Target: viral A-type inclusion protein from Cytophagia, possibly a single domain of it.

Target sequence: MKHLFFFFAVSVLIVNQGCNNKAEHDHHETEVSSDANGALYDEVMKIHDEVMPKMNDLYKTKEALKKQIADTPNITEEKRKELEDKISKIEAASKSMMVWMREFNPPADSLGDVVVKEYLEDQLETVKKVKENILEVMPAEKN

Starting binder: SDDDDDDEIIDRFFELIAEFLENDDDDAFEEALQFAVEVAKKNPKLRRQFLFMARYILQKKEEK

In silico complex, binder last:
Amino acid sequence: MKHLFFFFAVSVLIVNQGCNNKAEHDHHETEVSSDANGALYDEVMKIHDEVMPKMNDLYKTKEALKKQIADTPNITEEKRKELEDKISKIEAASKSMMVWMREFNPPADSLGDVVVKEYLEDQLETVKKVKENILEVMPAEKN
Amino acid sequence: SDDDDDDEIIDRFFELIAEFLENDDDDAFEEALQFAVEVAKKNPKLRRQFLFMARYILQKKEEK
Repeated sequence: MKHLFFFFAVSVLIVNQGCNNKAEHDHHETEVSSDANGALYDEVMKIHDEVMPKMNDLYKTKEALKKQIADTPNITEEKRKELEDKISKIEAASKSMMVWMREFNPPADSLGDVVVKEYLEDQLETVKKVKENILEVMPAEKN
Repeated sequence: SDDDDDDEIIDRFFELIAEFLENDDDDAFEEALQFAVEVAKKNPKLRRQFLFMARYILQKKEEK
């Protein structure tokens, strides 16, 4: 049943980001190359899905740091700035993921399998860099 | 600044999704999904991000 779930999610994204559906039904050549581009798309989405729980962890860490500042009335200025700097770095890393999701927009299949492949390969590298940014600000061993 | 309202929407989403992930509750799942879909429908600036998030929520529910 994973195939039905993936097709639903892919179709929703494609419809909202472009009109890929009209060309796919008329061009059988996409079947041979669409499996390879489908695998690239799945690889990009796998990294996105690996990052999403880390985003939730960063949100919880940010909230805990805010609470620590609020719960420490004697906090030194040095300690408060340390915690605020950590919060700021978490917010910047989280924003890089939000920006990536906003900008991710695969070209229409009608533009050709090579155009789509090159875009997805570029986006695979880009989303890996986003993952690295997230890992650098996570607490403990992920840094 | 202009980004403050967007930041509040994003923070509220992560509050809702944390409740879903921690409690494994169908009501929390439905609330998080409905929130993501409503943001995507009403806010063109955040639409793509919240469609990704809606897909993620559906995927996470299937894993449970």

All structures and binding outcomes here are computed predictions, and none has been measured.

## Mutant 1

Q: Compared with the starting binder, is Gln49→Glu predicted to give a stronger binder, a weaker binder or no change?

A: A stronger binder, and it becomes the working design. Like the glutamine, Glu49 lies on the binder's third helix against target Met98, Met101 and Arg102. It keeps the same length and adds a negative charge, which may suit the nearby arginine. The binder also shifts, gaining some packing and losing salt bridges to target Lys60 and Asp49, so the cause may not be purely local.

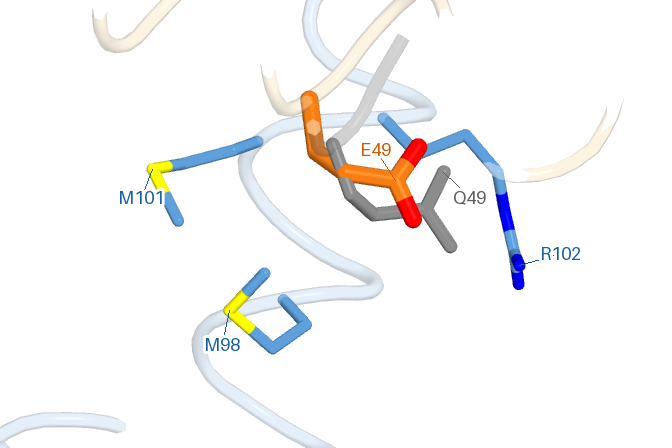
Gln49→Glu beside target Met98, Met101 and Arg102, with the old side chain gray, the new one orange and target residues blue. Only one of the repeated predictions is pictured each time, with dashes for its possible hydrogen bonds; a bond that most other predictions lack is treated as absent in the text.

## Mutant 2

Q: Would Phe14→Ala, Phe52→Leu and Tyr56→Arg make a stronger or a weaker predicted candidate?

A: Much weaker, it seems, with no reliable binding position. In the working design, Phe14 covers target Met52, Met55, Asn56 and Met98; Phe52 meets target Met45, His48, Trp100, Met101 and Phe104; and Tyr56 rests on target His48, Asp49 and Met52. Removing all these rings may cost too much nonpolar contact, but no single mutation can be blamed.

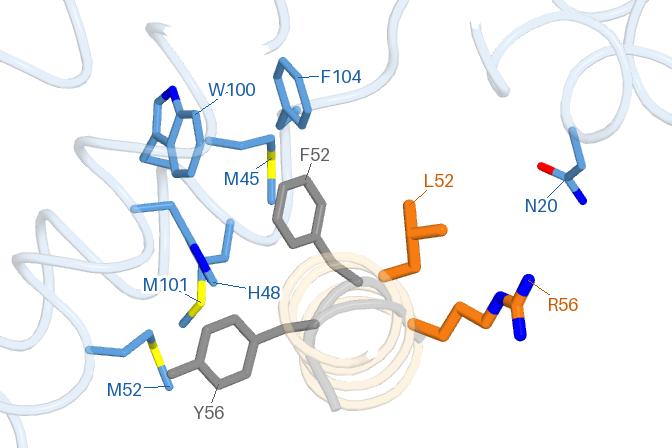
Phe52→Leu and Tyr56→Arg with target residues including Met45, His48, Met52, Trp100, Met101 and Phe104.

## Mutant 3

Q: Do Phe14→Met, Leu51→His, Met53→Ile and Leu58→Phe leave the target more firmly bound in the prediction?

A: No, far less firmly, and the placement is uncertain. Binder Phe14 and Met53 normally share the methionine patch around target Met52 and Met98, while Leu51 and Leu58 touch target Leu13 and Phe7, respectively. Methionine and isoleucine are still nonpolar, so shape may matter on that patch, though the other mutations could be responsible.

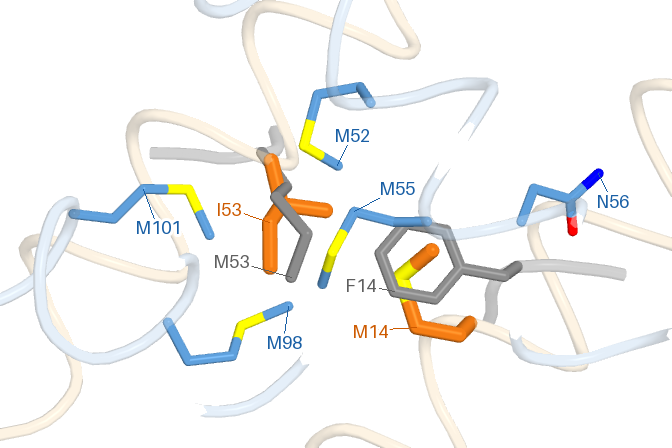
Met53→Ile and Phe14→Met with target Met52, Met55, Asn56, Met98 and Met101.

## Mutant 4

Q: Do Lys41→Val, Phe50→Leu, Gln59→Glu and Lys60→Asp reduce predicted binding?

A: Yes, sharply, and no dependable complex emerges. Binder Lys41 has no lasting target contact, and Phe50 only brushes target Met98. Binder Gln59 and Lys60 both lie near target Asp49, so making them acidic could cause repulsion, although that explanation is not tested separately.

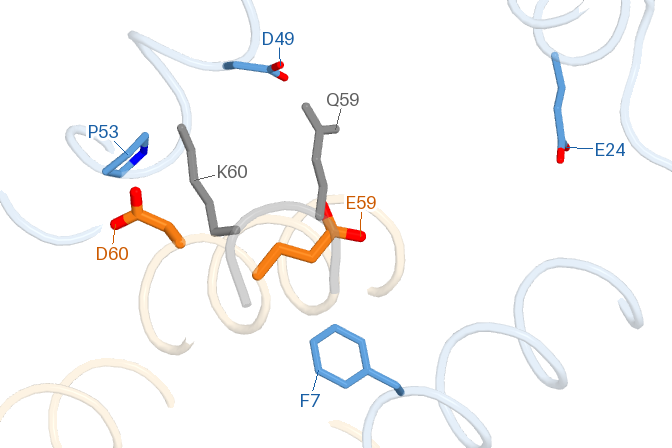
Gln59→Glu and Lys60→Asp with target Phe7, Glu24, Asp49 and Pro53.

## Mutant 5

Q: Where do Ser1→Asp, Ile10→Val, Leu58→Arg and Gln59→Leu fall in the prediction: stronger, weaker or unchanged?

A: Weaker. Binder position 1 stays free of the target, Val10 still meets target Met98, and position 59 still grazes target Asp49. Arg58, however, loses the leucine's packing against target Phe7. The binder moves, adding hydrogen bonds to target Arg102 and Asn105 while giving up the contacts of Phe14 with target Met98 and Tyr56 with target His48. The lost packing may outweigh the gains.

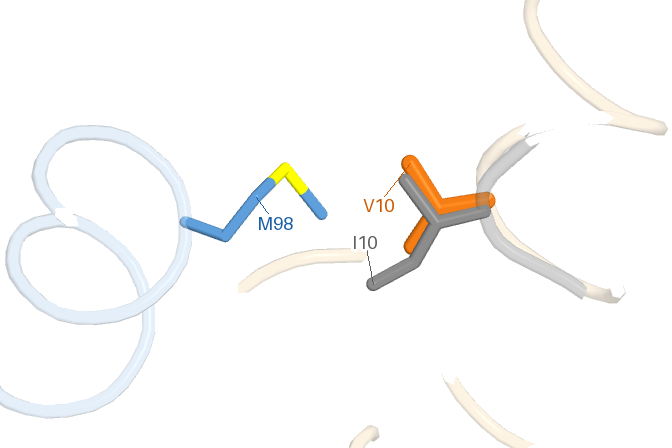
Ile10→Val beside target Met98, with the old binder superimposed on the new pose.

## Mutant 6

Q: Is the Glu49→Asp mutant expected to be a stronger or a weaker candidate?

A: Far weaker, it seems, without a trustworthy binding position. Aspartate keeps the charge but is one carbon shorter. Since glutamine and glutamate both lie along target Met98, Met101 and Arg102, the likely lesson is that this position needs reach and that charge alone is not enough.

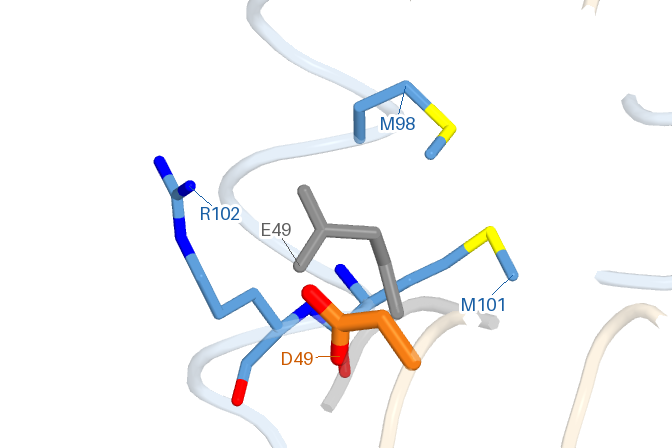
Glu49→Asp with target Met98, Met101 and Arg102.

## Mutant 7

Q: Is the target predicted to be held more firmly with Phe14→Leu, Ala18→Met and Phe50→Arg?

A: No, much less firmly, and the binder cannot be placed with confidence. Binder Ala18 and Phe50 only skim target Asn56 and Met98, respectively, whereas Phe14 is broadly engaged. Alanine, methionine and leucine at position 14 have now all accompanied large predicted losses. That suggests the ring matters, though it is never changed alone.

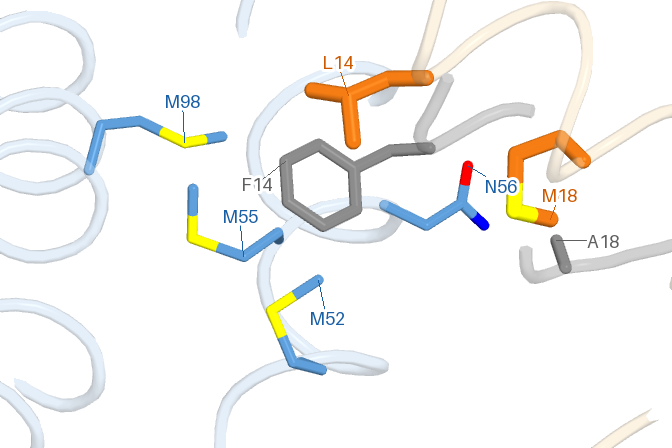
Phe14→Leu and Ala18→Met with target Met52, Met55, Asn56 and Met98.

## Mutant 8

Q: Does Phe52→Leu on its own reduce predicted binding?

A: No, it increases it, and this becomes the working design. Leu52 keeps target Met45, Met101 and Phe104 but lets go of His48 and Trp100. Elsewhere, binder Phe14 regains target Tyr59, and Glu22 regains its salt bridge to target Lys60. The smaller side chain may let the binder settle more comfortably. Mutant 2's loss therefore probably comes from its other mutations or from the combination.

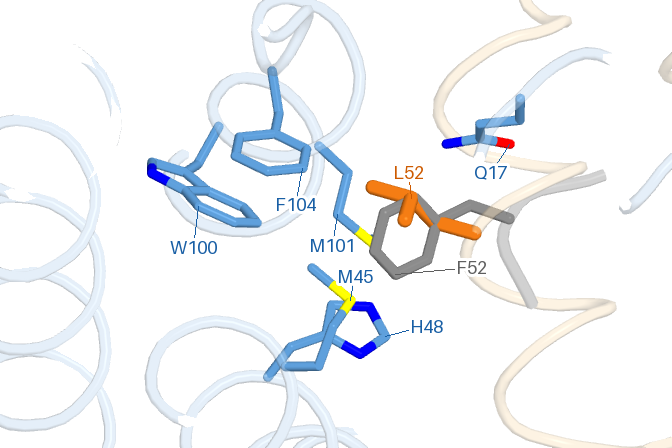
Phe52→Leu with target residues including Met45, His48, Trp100, Met101 and Phe104.

## Mutant 9

Q: Which prediction fits Asp3→Gly: stronger binder, weaker binder or no change?

A: Essentially no change, so Asp3 stays. Neither side chain makes a lasting target contact from this spot near the start of the binder's first helix.

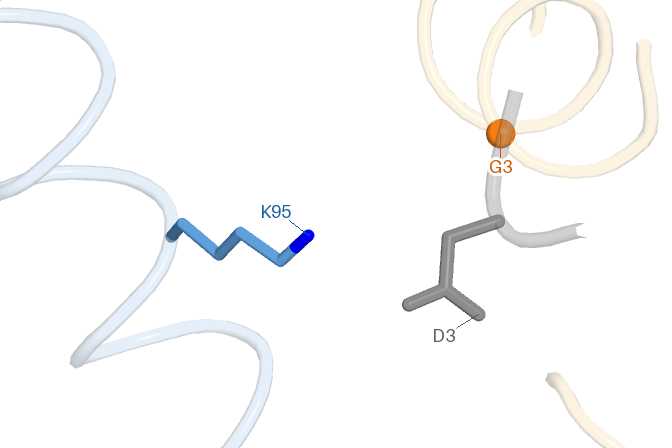
Asp3→Gly with target Lys95.

## Mutant 10

Q: Would Arg48→Gln, Glu49→Leu and Leu51→Thr give a stronger or a weaker candidate in the model?

A: Much weaker, it seems. Binder Arg48 lies against target Arg102 and Asn105 and hydrogen-bonds to the Arg102 backbone; glutamine turns to target Phe104 instead. Leu49 keeps the glutamate's packing but cannot form the salt bridge that Glu49 now makes with target Arg102. Thr51 trades light contact with target Leu13 and Gln17 for packing on Ile14. The weakened hold on Arg102 is a plausible cause.

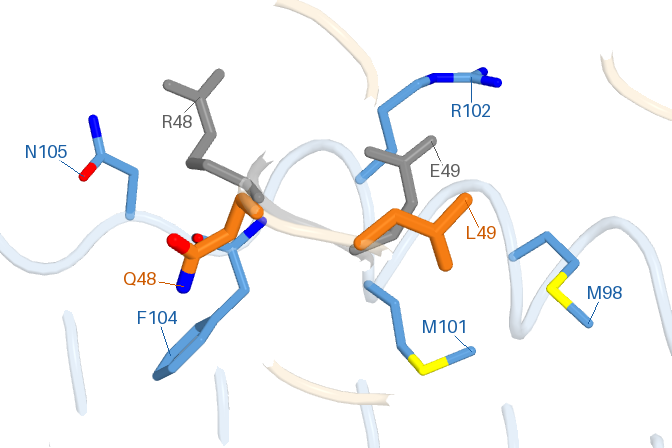
Arg48→Gln and Glu49→Leu with target Met98, Met101, Arg102, Phe104 and Asn105.

## Mutant 11

Q: Does Leu51→Phe leave the target more firmly bound in the prediction?

A: No, less firmly. Leucine only brushes target Leu13 and Gln17, while phenylalanine presses against both and Ile14 as well. Binder Leu33 and Leu52 also gain packing. These contacts do not explain the loss, but they show that more contact need not improve a prediction.

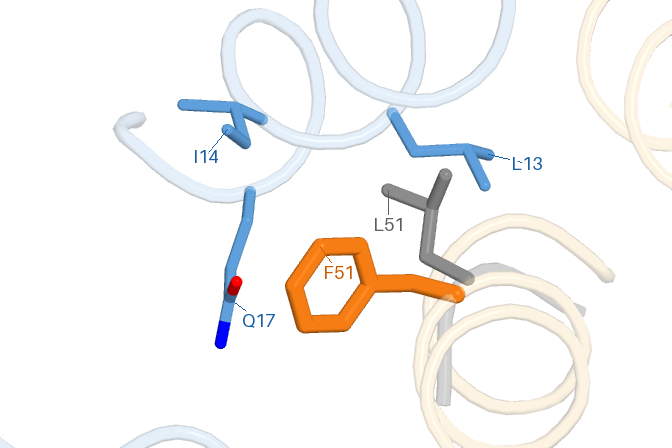
Leu51→Phe with target Leu13, Ile14 and Gln17.

## Mutant 12

Q: Do Asp6→Glu, Ile10→Thr and Ala18→Ser reduce expected binding?

A: No, they increase it, and all three enter the working design. Asp6 hardly reaches target Arg102, but the longer Glu6 forms salt bridges with both Arg102 and Lys95. Thr10 preserves the packing on target Met98, and Ser18 lightly touches target Asn56 and Lys60. The salt bridges are the likeliest reason, though Glu6 is not tested alone.

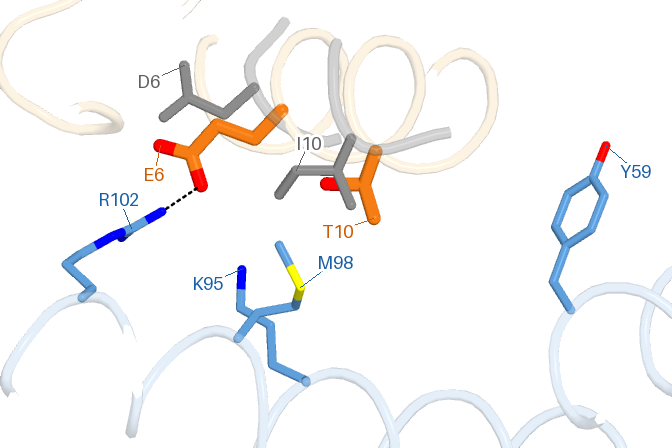
Asp6→Glu and Ile10→Thr with target Tyr59, Lys95, Met98 and Arg102.

## Mutant 13

Q: Is Glu22→Asp predicted to make the binder stronger, weaker or no different?

A: About the same, and the working design stands. The shorter Asp22 loses packing against target Lys60 but keeps the salt bridge. Charge appears to matter more than length here.

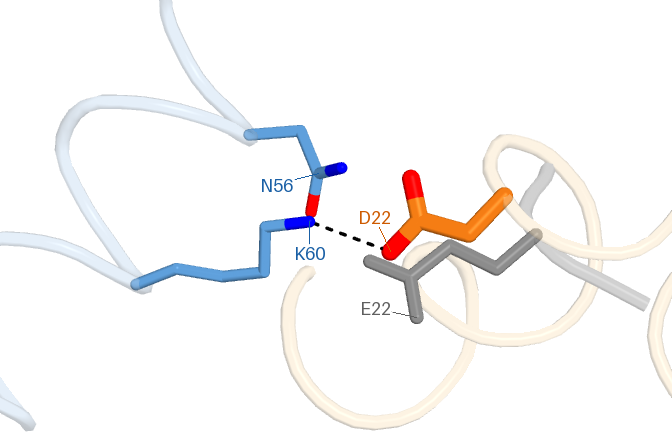
Glu22→Asp with target Asn56 and Lys60.

## Mutant 14

Q: Would Asp3→Glu, Glu22→Asp and Asp26→Glu make a stronger or a weaker predicted candidate?

A: Neither; it seems equivalent and is not kept. Asp22 again pairs with target Lys60. Binder positions 3 and 26 keep their charge and make no lasting target contact before or after.

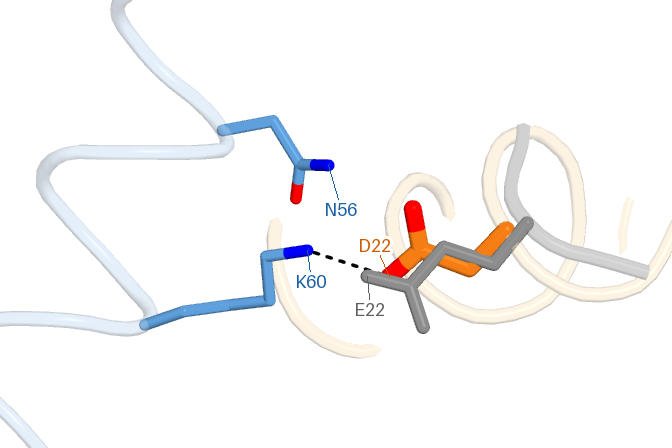
Glu22→Asp, one of this mutant's changes, with target Asn56 and Lys60.

## Mutant 15

Q: With Met53→Leu, is the target expected to be bound more firmly?

A: No, about as firmly, so Met53 stays. Leucine still packs against target Met52 and Met101 but misses Met98. Binder Phe14 also loses target Met52, and Tyr56 loses target Pro53. The patch apparently tolerates this modest nonpolar exchange.

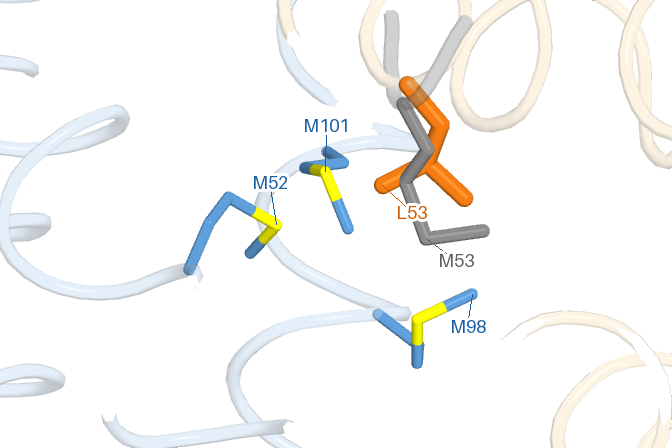
Met53→Leu with target Met52, Met98 and Met101.

## Mutant 16

Q: Do Asp11→Arg, Phe13→Trp, Arg48→Gln and Leu52→Val reduce modelled binding?

A: Yes, greatly. Arg11 still rests on target Tyr59 and removes a like-charge pairing with target Glu63, but forfeits the salt bridge to target Lys62. Gln48 again moves its hydrogen bond from the backbone of target Arg102 to that of Phe104. Val52 exchanges target Met45 for His48, while Trp13, like the phenylalanine, only grazes target Met52. Binder Glu6 also loses target Lys95. Several of these losses may add up.

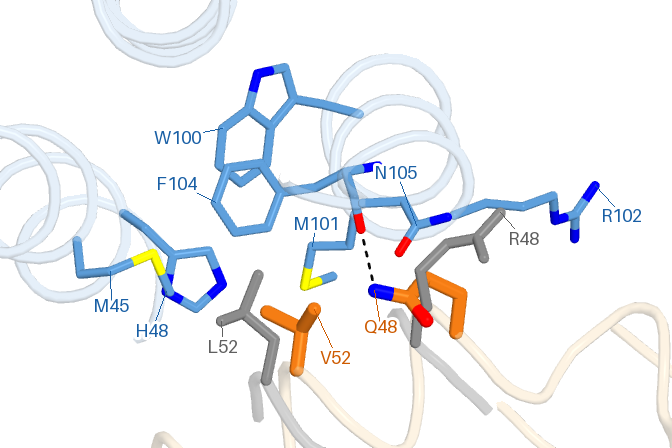
Arg48→Gln and Leu52→Val with target residues including Met45, His48, Met101, Arg102 and Phe104.

## Mutant 17

Q: How does the prediction sort Val37→Leu: stronger, weaker or unchanged?

A: Essentially unchanged, and Val37 is retained. Both side chains are nonpolar, and neither makes steady contact with the target from this position on the binder's second helix.

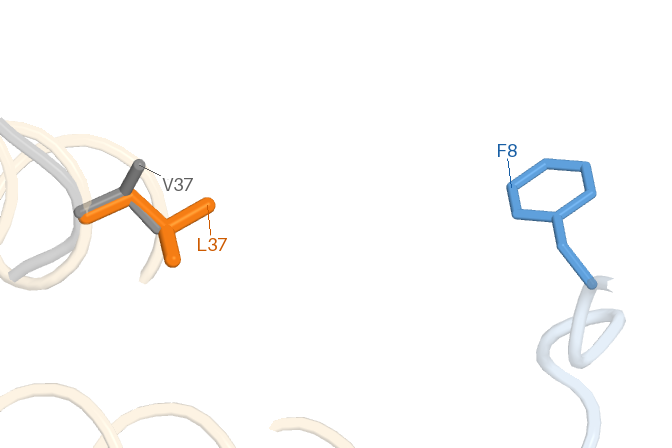
Val37→Leu with target Phe8.

## Mutant 18

Q: Would Ile17→Ala, Glu22→Asp, Phe35→Leu and Gln59→Leu yield a stronger or a weaker predicted candidate?

A: Stronger, it seems, and all four are kept. Positions 17 and 59 still only skim target Asn56 and Asp49, respectively, position 35 stays off the target, and Asp22 holds target Lys60. Nearby, binder Ser18 now packs against Lys60 and Tyr56 hydrogen-bonds to target Asn56, while some other contacts lapse. Glu22→Asp alone was neutral, so the gain probably involves the other mutations, perhaps through a small repacking.

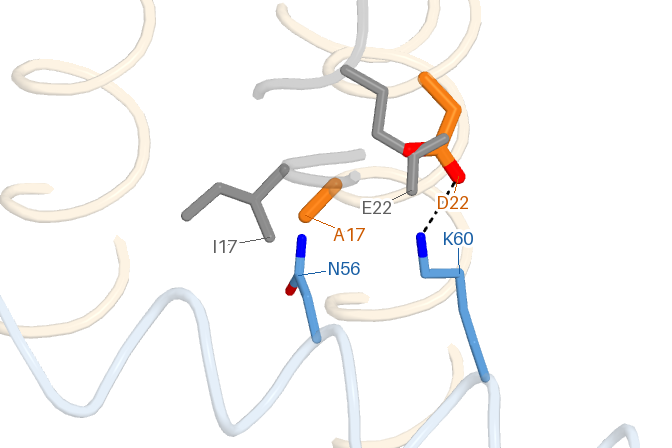
Glu22→Asp and Ile17→Ala with target Asn56 and Lys60.

## What the target wants

Mutant 18 is the best design overall, with a confidently modelled interface and far stronger predicted binding than the starting binder.

Final sequence: SDDDDEDEITDRFFELASEFLDNDDDDAFEEALQLAVEVAKKNPKLRREFLLMARYILLKKEEK

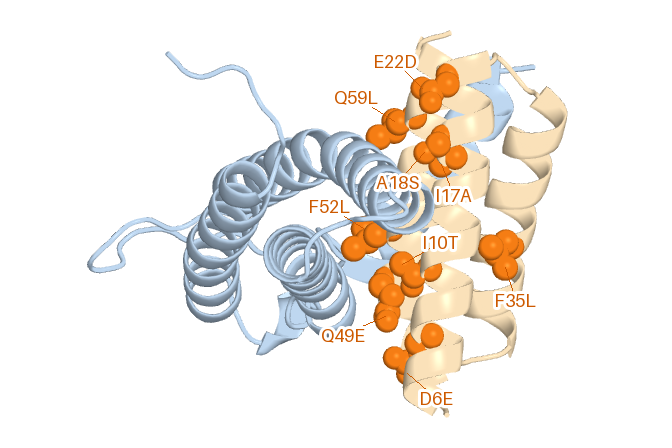
The whole final complex, with the target pale blue, the binder pale orange and side chains that differ from the start shown as orange spheres.

The predictions favor nonpolar cover for the target's methionine-rich surface, supplied by the binder's first and third helices. That means Phe14 against target Met52, Met55, Asn56 and Tyr59, methionine or leucine at position 53 against target Met101, and Tyr56 over target Met52 and Pro53. At binder position 52, facing target Met45 and Met101, leucine is preferred to phenylalanine.

Around this core, they favor acidic side chains facing the target's positive charges. Glutamate at binder position 49 reaches target Arg102, Glu6 reaches Arg102 and Lys95, Asp7 also meets Lys95, and Asp11 meets Lys62. Either acid serves at position 22 opposite target Lys60. Binder Arg48 holds the backbone of target Arg102, and Arg55 pairs with target Asp49.

The clearest changes to avoid are shortening Glu49 to aspartate and enlarging Leu51 to phenylalanine. Replacing Phe14 or Arg48, reversing the charge of Asp11, and placing acids near target Asp49 also look unfavorable in the predictions, though that evidence comes only from combined mutations.